A binder for this site, on a LysR substrate binding domain-containing protein from Actinomadura madurae, faces two kinds of chemistry at once. An exposed β-strand edge offers backbone hydrogen bonds, while the surrounding helices and loops present nonpolar side chains interspersed with acidic ones. Nothing here is measured in a lab: every structure and outcome is a computed prediction.

Target sequence: MVQQDTIDLAVVSIDPLQLPHGTTGVVVDHDHLVLAGPPGHPFEHYDTAPAHALDGMDLISFRKGAGLRDAADTVLREASVVPNIVIESNEVSVLLGLIAHGLGLGIIPRGFVALAFQPIWSIPFDPPIRPPLSLIWRESRHLAPAAAAFLHHIRTSTPE

Starting design, a 64-residue minibinder: SPNKLVLAFKNKDDPSDVLRIAIIGPGGLERIKTIFDYAEENLIPLNEISEEEAIRRYIKLLEQ

Predicted structure:
Amino acid sequence: MVQQDTIDLAVVSIDPLQLPHGTTGVVVDHDHLVLAGPPGHPFEHYDTAPAHALDGMDLISFRKGAGLRDAADTVLREASVVPNIVIESNEVSVLLGLIAHGLGLGIIPRGFVALAFQPIWSIPFDPPIRPPLSLIWRESRHLAPAAAAFLHHIRTSTPE
Amino acid sequence: SPNKLVLAFKNKDDPSDVLRIAIIGPGGLERIKTIFDYAEENLIPLNEISEEEAIRRYIKLLEQ
């Protein structure tokens, strides 16, 4: 990925410990996943998302292999929850529209809620789902000055 | 599916020194805006985007 086409760095939703051989990285932030749904859904006024209650429920999800999807799947699996994935899309506007029209619930980054053209609610998970956001590069590659300076700034300025 | 956005910046002090960052995954820009404050303050954006997005914008111009 970062080897070809003059890409110096990449931002991915993958824990550095899970990176393929030859690639290294550092965590620079974390997403905050929330449960989102249409107005009038029974969960709308819950304080937190009841992970166990998602068993058998219709979900609209990111595609397999997306780090956001993998993070959600891990939480559901650990809670012994088997949802019904009705639609998969990595197109954020499509996914939000389907949620808003009541075709299923979604597990999405909190920051996506404001992108919806139609009203949706969101509630946090307890415990929170915070997949890492990592800056990655090839181990064998010497970073050019601008890339090295950018990485240095990120490492020295990123809050915990 | 190609959720790949490429951002490019040139070094203010050396225009031949260009930083290219790929953002992989859904909603890339919306998730990462805060980590790019350094680039906005210290580098000159080239407004480069993925090849797919550049082609899409070009096609839109032709349709006008």
């Amino acid at each position: 990925m970062v080897q070809q086409d003059t890409i110096d760095l990449a931002v991915v939703s993958i824990d550095p410990l899970q990176l393929p051989h030859g690639t290294t990285g550092v965590v620079v932030d974390h997403d905050h996943l929330v449960l989102a749904g249409p107005p009038g859904h029974p969960f709308e006024h819950y304080d937190t998302a009841p992970a166990h209650a998602l068993d058998g429920m219709d979900l609209i999800s990111f595609r397999k292999g997306a780090g956001l999807r993998d993070a959600a799947d891990t939480v559901l699996r650990e809670a012994s929850v088997v949802p019904n994935i009705v639609i998969e899309s990595n197109e954020v506007s499509v996914l939000l529209g389907l949620i808003a029209h009541g075709l299923g619930l979604g597990i999405i980054p909190r920051g996506f809620v404001a992108l919806a053209f139609q009203p949706i609610w969101s509630i946090p998970f307890d415990p929170p789902i915070r997949p890492p956001l990592s800056l990655i590069w090839r181990e064998s590659r010497h970073l050019a000055p601008a890339a090295a300076a950018f990485l240095h700034h990120i490492r020295t300025s990123t809050p915990e | 599916s190609p959720n790949k956005l490429v951002l490019a910046f040139k070094n203010k002090d050396d225009p031949s020194d260009v930083l290219r960052i790929a953002i992989i995954g859904p909603g890339g820009l919306e998730r990462i805006k805060t980590i790019f404050d350094y680039a906005e303050e210290n580098l000159i954006p080239l407004n480069e985007i993925s090849e797919e997005e550049a082609i899409r914008r070009y096609i839109k111009l032709l349709e006008q």

Initially, the binder's second strand pairs with target Asp8, Leu9 and Val11, and its first helix lies alongside. Each candidate is compared with the parent sequence, the best design so far. Mutated residues always belong to the binder.

## Candidate 1

Threonine in place of Asn11, with glutamate in place of Leu19, ranks far lower. No reliable binding pose emerges, so any explanation is an inference from the parent sequence. There, Asn11 only grazes the target, whereas Leu19 nestles against target Leu9, Ala147 and Phe150, nonpolar surroundings that would poorly accommodate a carboxylate.

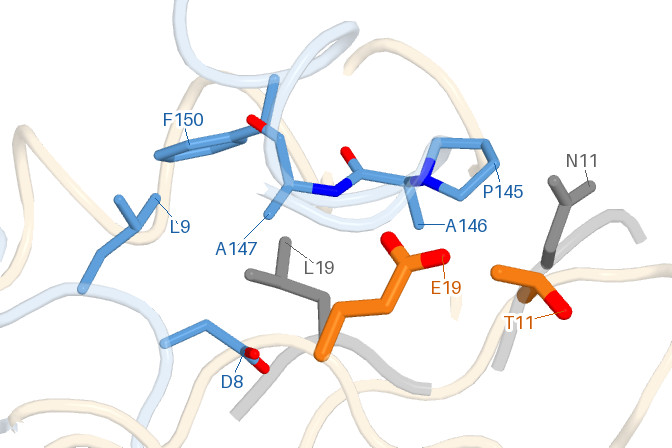
Glutamate in place of Leu19 and threonine in place of Asn11, overlaid on the parent pose near target Leu9, Ala146 and Phe150, with old side chains gray, new ones orange and target residues blue. Only one of the repeated predictions is pictured each time, with dashes for its possible hydrogen bonds; only those that persist from model to model count as bonds in the text.

## Candidate 2

Methionine in place of Pro26 and threonine in place of Tyr38 give a poorer predicted binder. Its placement is uncertain. Pro26 stiffens a loop against target Phe62, Ala66 and Asn90, while Tyr38 covers target Ala149, Phe150 and His153. Lost rigidity or lost aromatic surface could be responsible.

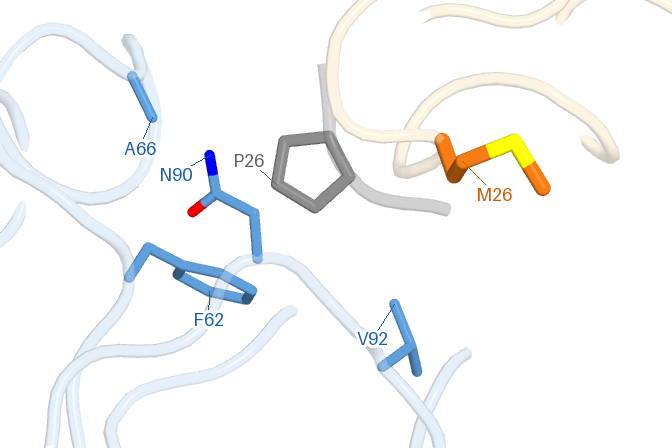
Methionine in place of Pro26, overlaid on the parent pose near target Phe62, Ala66 and Asn90.

## Candidate 3

Arginine in place of Asp17, glutamine in place of Arg20, leucine in place of Ile21 and asparagine in place of Glu30 together rank worse. The pose is unresolved. Arginine cannot accept the hydrogen bond that Asp17 takes from the target's Ala146 backbone. The other mutations may disturb packing against target Thr6, Ile7, Leu9, Leu115 and Phe150.

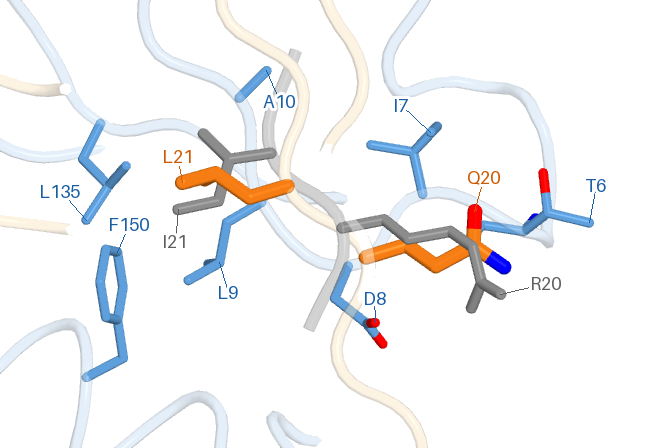
Glutamine in place of Arg20 and leucine in place of Ile21, near target Ile7, Leu9 and Phe150.

## Candidate 4

Predicted binding is weaker with glycine in place of Ile23 and threonine in place of Ile35. Neither new residue can be placed reliably. Glycine removes the side chain that meets target Val11 and tends to destabilize strands. Ile35 only brushes the target, so threonine might matter more to the binder's own fold.

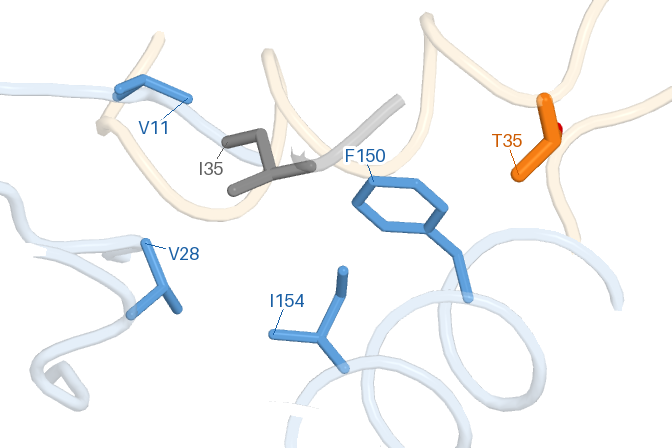
Threonine in place of Ile35, overlaid on the parent pose near target Val11, Val28, Phe150 and Ile154.

## Candidate 5

This candidate has leucine in place of each of Pro26, Ile35 and Tyr38, plus threonine in place of Gly27, and ranks lower. No dependable pose results. Replacing both proline and glycine could reshape the loop near target Asn90 and Val92, and leucine lacks the flat face that Tyr38 offers target Phe150.

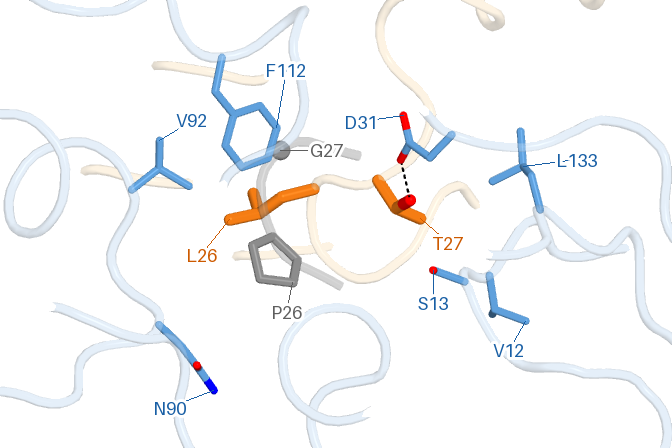
Leucine in place of Pro26 and threonine in place of Gly27, near target Ser13, Asn90, Val92 and Phe112.

## Candidate 6

Proline in place of Ile24, tyrosine in place of Phe36, glutamine in place of Tyr38 and methionine in place of Leu43 are predicted to be strongly deleterious together. The pose is uncertain. Ile24 pairs with the target's Val11 backbone, and proline, lacking an amide hydrogen, could break that pairing. The Tyr38 ring also disappears; Phe36 and Leu43 have only marginal target contacts to lose.

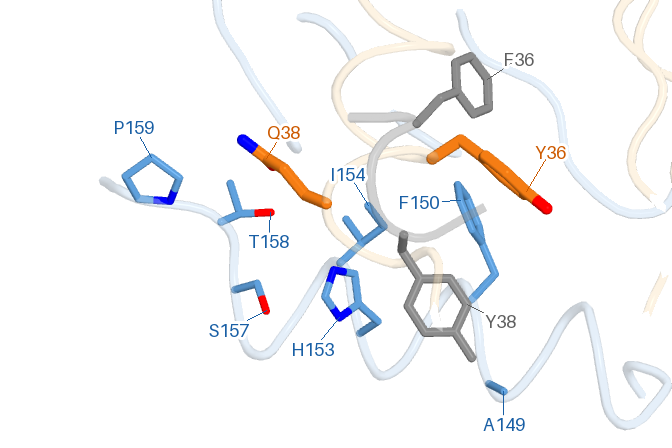
Glutamine in place of Tyr38 and tyrosine in place of Phe36, overlaid on the parent pose near target Phe150 and His153.

## Candidate 7

With arginine in place of Leu19 and isoleucine in place of Pro26, predicted binding is much weaker. No clear pose forms. As in candidate 1, a charge replaces the leucine beside target Leu9 and Phe150, suggesting that neither sign suits this patch, although the loop mutation may contribute.

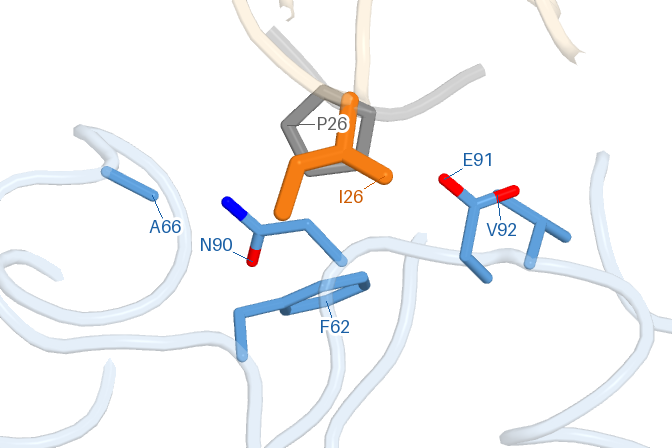
Isoleucine in place of Pro26, overlaid on the parent pose near target Phe62, Ala66 and Asn90.

## Candidate 8

Glutamate in place of Leu19, leucine in place of Ile35, and phenylalanine in place of both Pro26 and Tyr38 rank far worse. Placement is again unreliable. Position 38 stays aromatic, but position 19 would bring charge to target Leu9 and Phe150, and the loop gains considerable bulk.

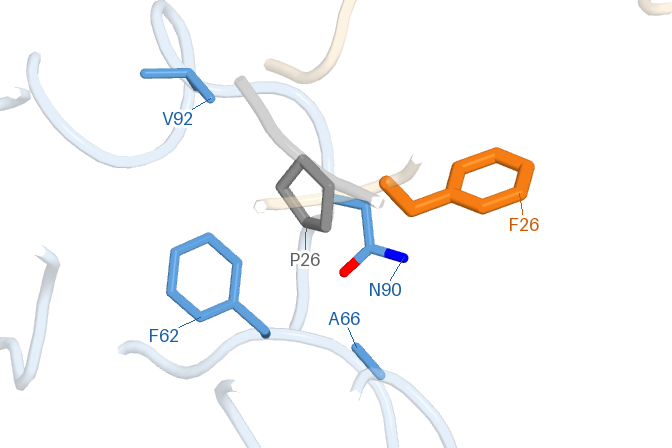
Phenylalanine in place of Pro26, overlaid on the parent pose near target Phe62, Ala66 and Asn90.

## Candidate 9

Isoleucine in place of Arg31 and glutamate in place of Tyr38 make a poorer predicted binder. The pose is undetermined. Isoleucine cannot reproduce Arg31's salt bridge to target Asp31 or its hydrogen bond to target Ser13, but glutamate beside target Phe150 could equally explain the result.

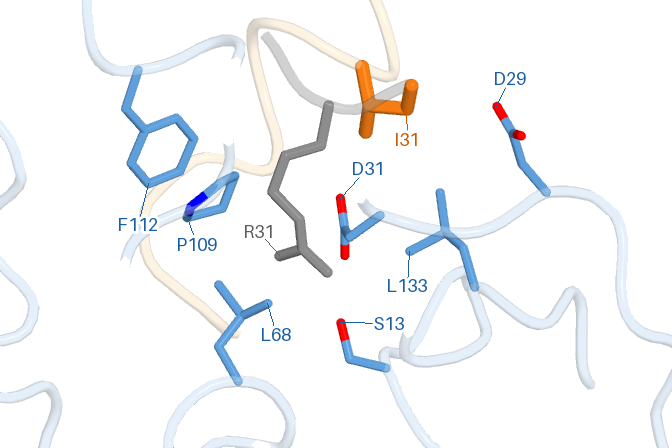
Isoleucine in place of Arg31, overlaid on the parent pose near target Ser13, Asp31, Leu68 and Phe112.

## Candidate 10

Phenylalanine in place of Asp17, with arginine in place of Ala22, ranks much lower. No trustworthy pose appears. Phenylalanine cannot hydrogen-bond to target Ala146. Ala22 sits against target Ile7, its backbone paired with target Leu9 and Val11, where a long, charged side chain may fit badly.

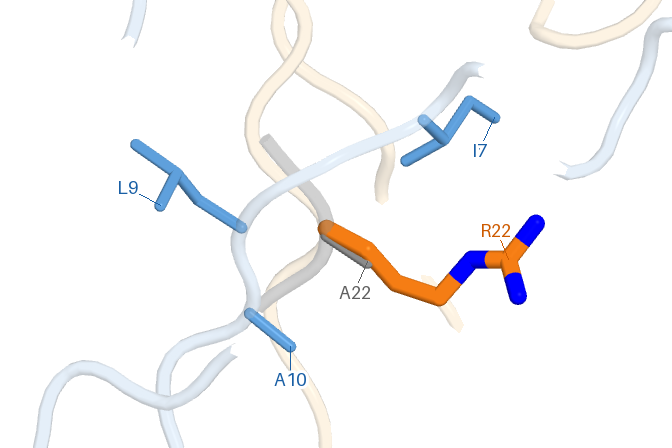
Arginine in place of Ala22, near target Ile7, Leu9 and Ala10.

## Candidate 11

Predicted binding is far weaker with alanine in place of Val6, methionine in place of Ile21, leucine in place of Ala22 and threonine in place of Ile23. The pose remains unsettled. All four original residues touch target Ile7, Leu9 or Val11, and the replacements are mostly nonpolar, so shape probably matters alongside hydrophobicity.

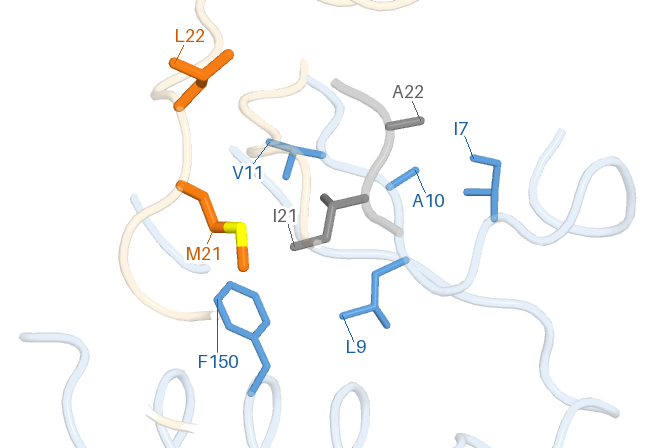
Leucine in place of Ala22 and methionine in place of Ile21, overlaid on the parent pose near target Ile7, Leu9 and Phe150.

## Candidate 12

Lysine in place of Asn3 and aspartate in place of Asn47 give a far better predicted binder, which becomes the parent sequence. Neither new residue touches the target consistently, and Asn3's hydrogen bond to target Asn90 is gone.

The pose shifts, however. Binder Ala22 gains target Ala10, Leu29 reaches target Phe112, and Pro26 leaves target Phe62 and Asn90 to form a backbone hydrogen bond with target Ser13. Binder Arg31 releases that serine and now pairs with target Asp29. The benefit seems indirect, and the contacts do not reveal which mutation causes it.

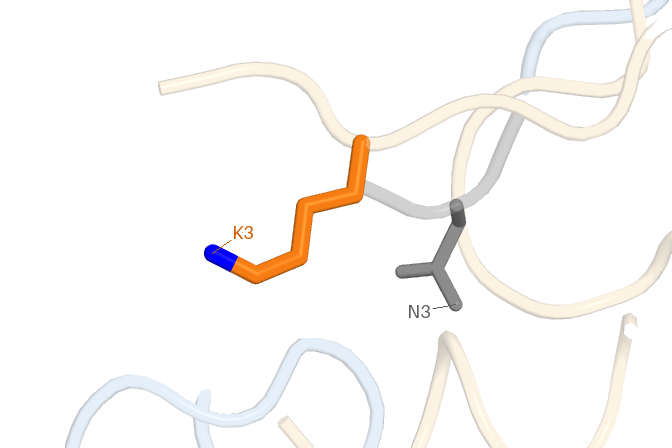
Lysine in place of Asn3, with the old binder overlaid on the new pose and no target residue close enough to show.

## Candidate 13

Isoleucine in place of Ala22 and valine in place of Ile23 rank far worse. Strand pairing survives and Val23 still meets target Val11, but position 22 loses target Ala10. The pose shifts, returning binder Pro26 to target Phe62 and Asn90 and separating Leu29 from target Phe112. Altered packing along the strand may undo the newer arrangement.

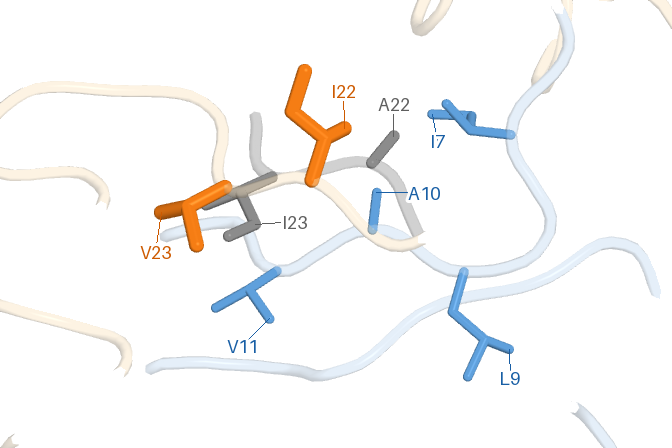
Isoleucine in place of Ala22 and valine in place of Ile23, near target Ile7, Ala10 and Val11.

## Candidate 14

Valine in place of both Ala22 and Ile59, alanine in place of Ile24 and leucine in place of Arg31 are predicted to be neutral overall, and are not carried forward. Val22 retains target Ile7 and Ala10, and Val59 retains target Val92. Ala24 loses target Val12 but keeps its backbone pairing. Leu31 trades the salt bridge with target Asp29 for packing against target Ile154, suggesting that this bridge is dispensable.

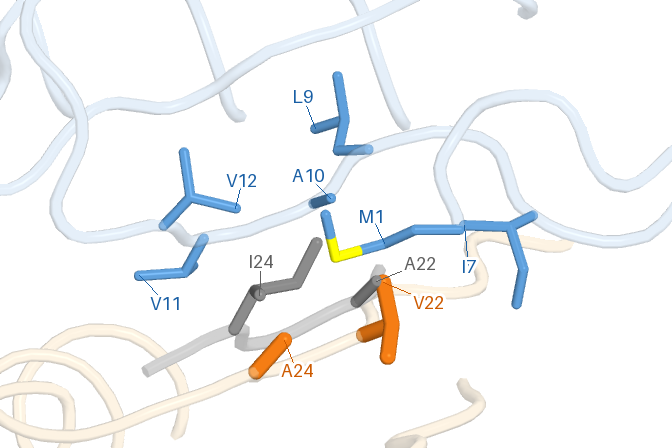
Valine in place of Ala22 and alanine in place of Ile24, near target Ile7, Ala10, Val11 and Val12.

## Candidate 15

Proline in place of Val18, phenylalanine in place of Ile23, valine in place of Ile24 and glycine in place of Ala39 rank much worse. No reliable pose is found. Phenylalanine may crowd target Val11. Val18 and Ala39 have little or no target contact, but proline in a strand and glycine in a helix could destabilize the binder.

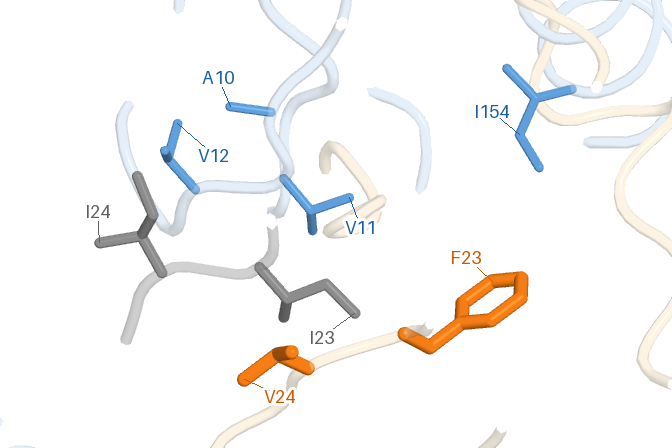
Valine in place of Ile24 and phenylalanine in place of Ile23, overlaid on the parent pose near target Val11 and Val12.

## Candidate 16

Glutamate in place of Asn11, with proline in place of Ala22, is predicted to be strongly deleterious. The binder cannot be placed with confidence. Asn11 is peripheral, so the likelier cause is proline removing an amide hydrogen from the pairing with target Leu9 and Val11.

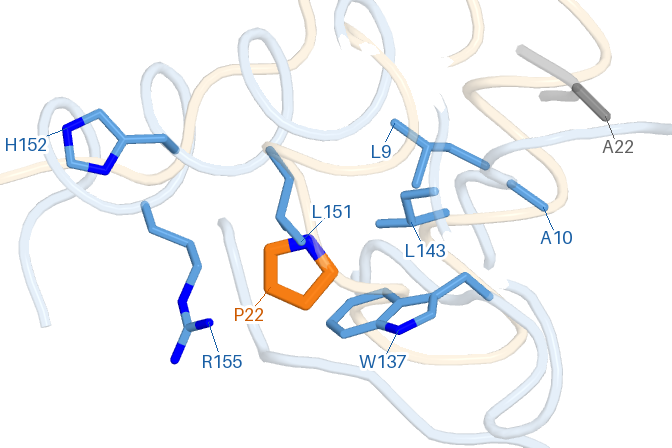
Proline in place of Ala22, overlaid on the parent pose near target Leu9 and Ala10.

## Candidate 17

Isoleucine in place of Arg20, valine in place of Ile23, leucine in place of Glu30 and glutamine in place of Glu63 make a much poorer predicted binder. Its pose is uncertain. Isoleucine cannot keep Arg20's salt bridge to target Asp5, and glutamine may alter the hydrogen bond to the target's Val92 backbone. Glu30 has little contact to lose, while Val23 recurs from candidate 13.

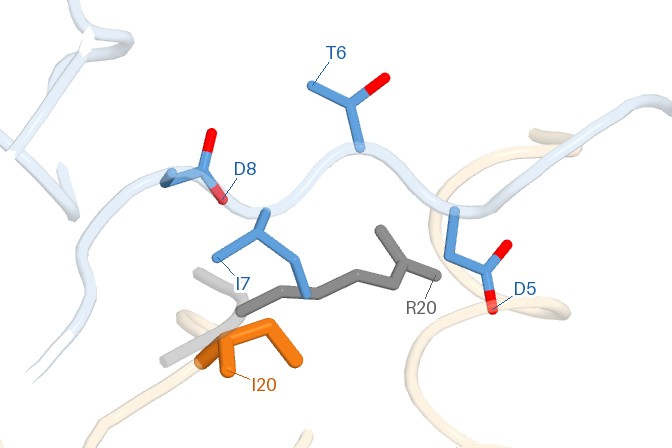
Isoleucine in place of Arg20, overlaid on the parent pose near target Asp5, Ile7 and Asp8.

## Candidate 18

Serine in place of Ala8, alanine in place of Arg31, lysine in place of Glu40 and aspartate in place of Ile44 rank higher and are carried forward. Only position 31 consistently touches the target, keeping target Val11 while losing target Asp29.

Binder Ile59 gains target Phe112, and Pro26 now rests against target Ser13 without its hydrogen bond. Binder Glu63 loses some contacts, and Glu30 approaches the like-charged target Asp31. Removing arginine may let the helices settle, but these mixed changes do not clearly explain the gain, and no mutation is isolated.

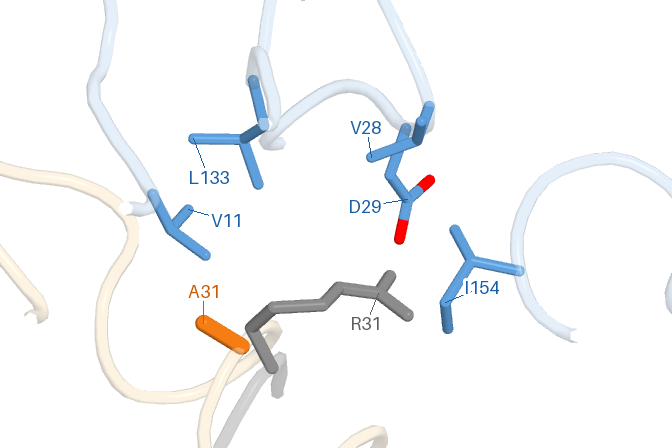
Alanine in place of Arg31, near target Val11, Asp29 and Ile154.

## What the target wants

The best design is candidate 18, which includes the mutations of candidate 12. It ranks far better than the start, with a confidently predicted interface.

Final sequence: SPKKLVLSFKNKDDPSDVLRIAIIGPGGLEAIKTIFDYAKENLDPLDEISEEEAIRRYIKLLEQ

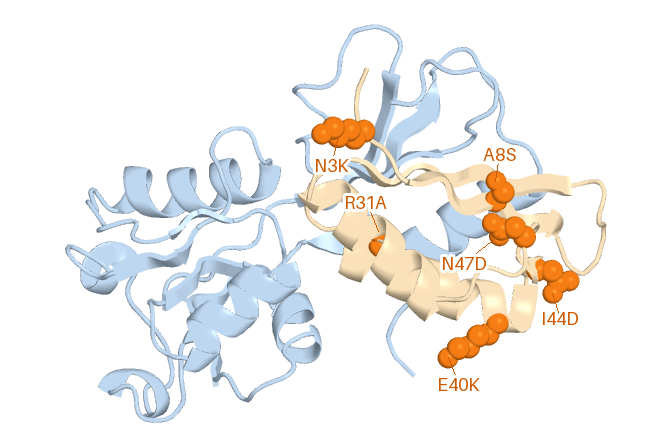
The final complex, with the target pale blue, the binder pale orange and side chains that differ from the start as orange spheres.

Because mutations always come in groups, these preferences are inferences. The predictions favor an intact binder strand, with positions 20, 22 and 24 paired to target Asp8, Leu9 and Val11. Position 22 suits a small side chain, alanine or possibly valine, and every candidate replacing Ile23 ranks lower. Binder Asp17 supplies a hydrogen-bond acceptor for target Ala146, and Arg20 lies along target Thr6 and Ile7.

They also favor nonpolar cover on both flanks: binder Leu19, Ile21 and the Tyr38 ring around target Phe150, and Leu29, Ile59 and Leu62 around target Phe112. Pro26 fits beside target Ser13, Gly67 and Leu68, while position 31 needs no salt bridge and can be alanine.

The predictions disfavor charge at position 19, bulk at 22, proline within the pairing strand, and loss of Pro26 or Tyr38. Binder Glu30 and Glu63 remain near target carboxylates, and whether relieving that repulsion would help the final design is untested.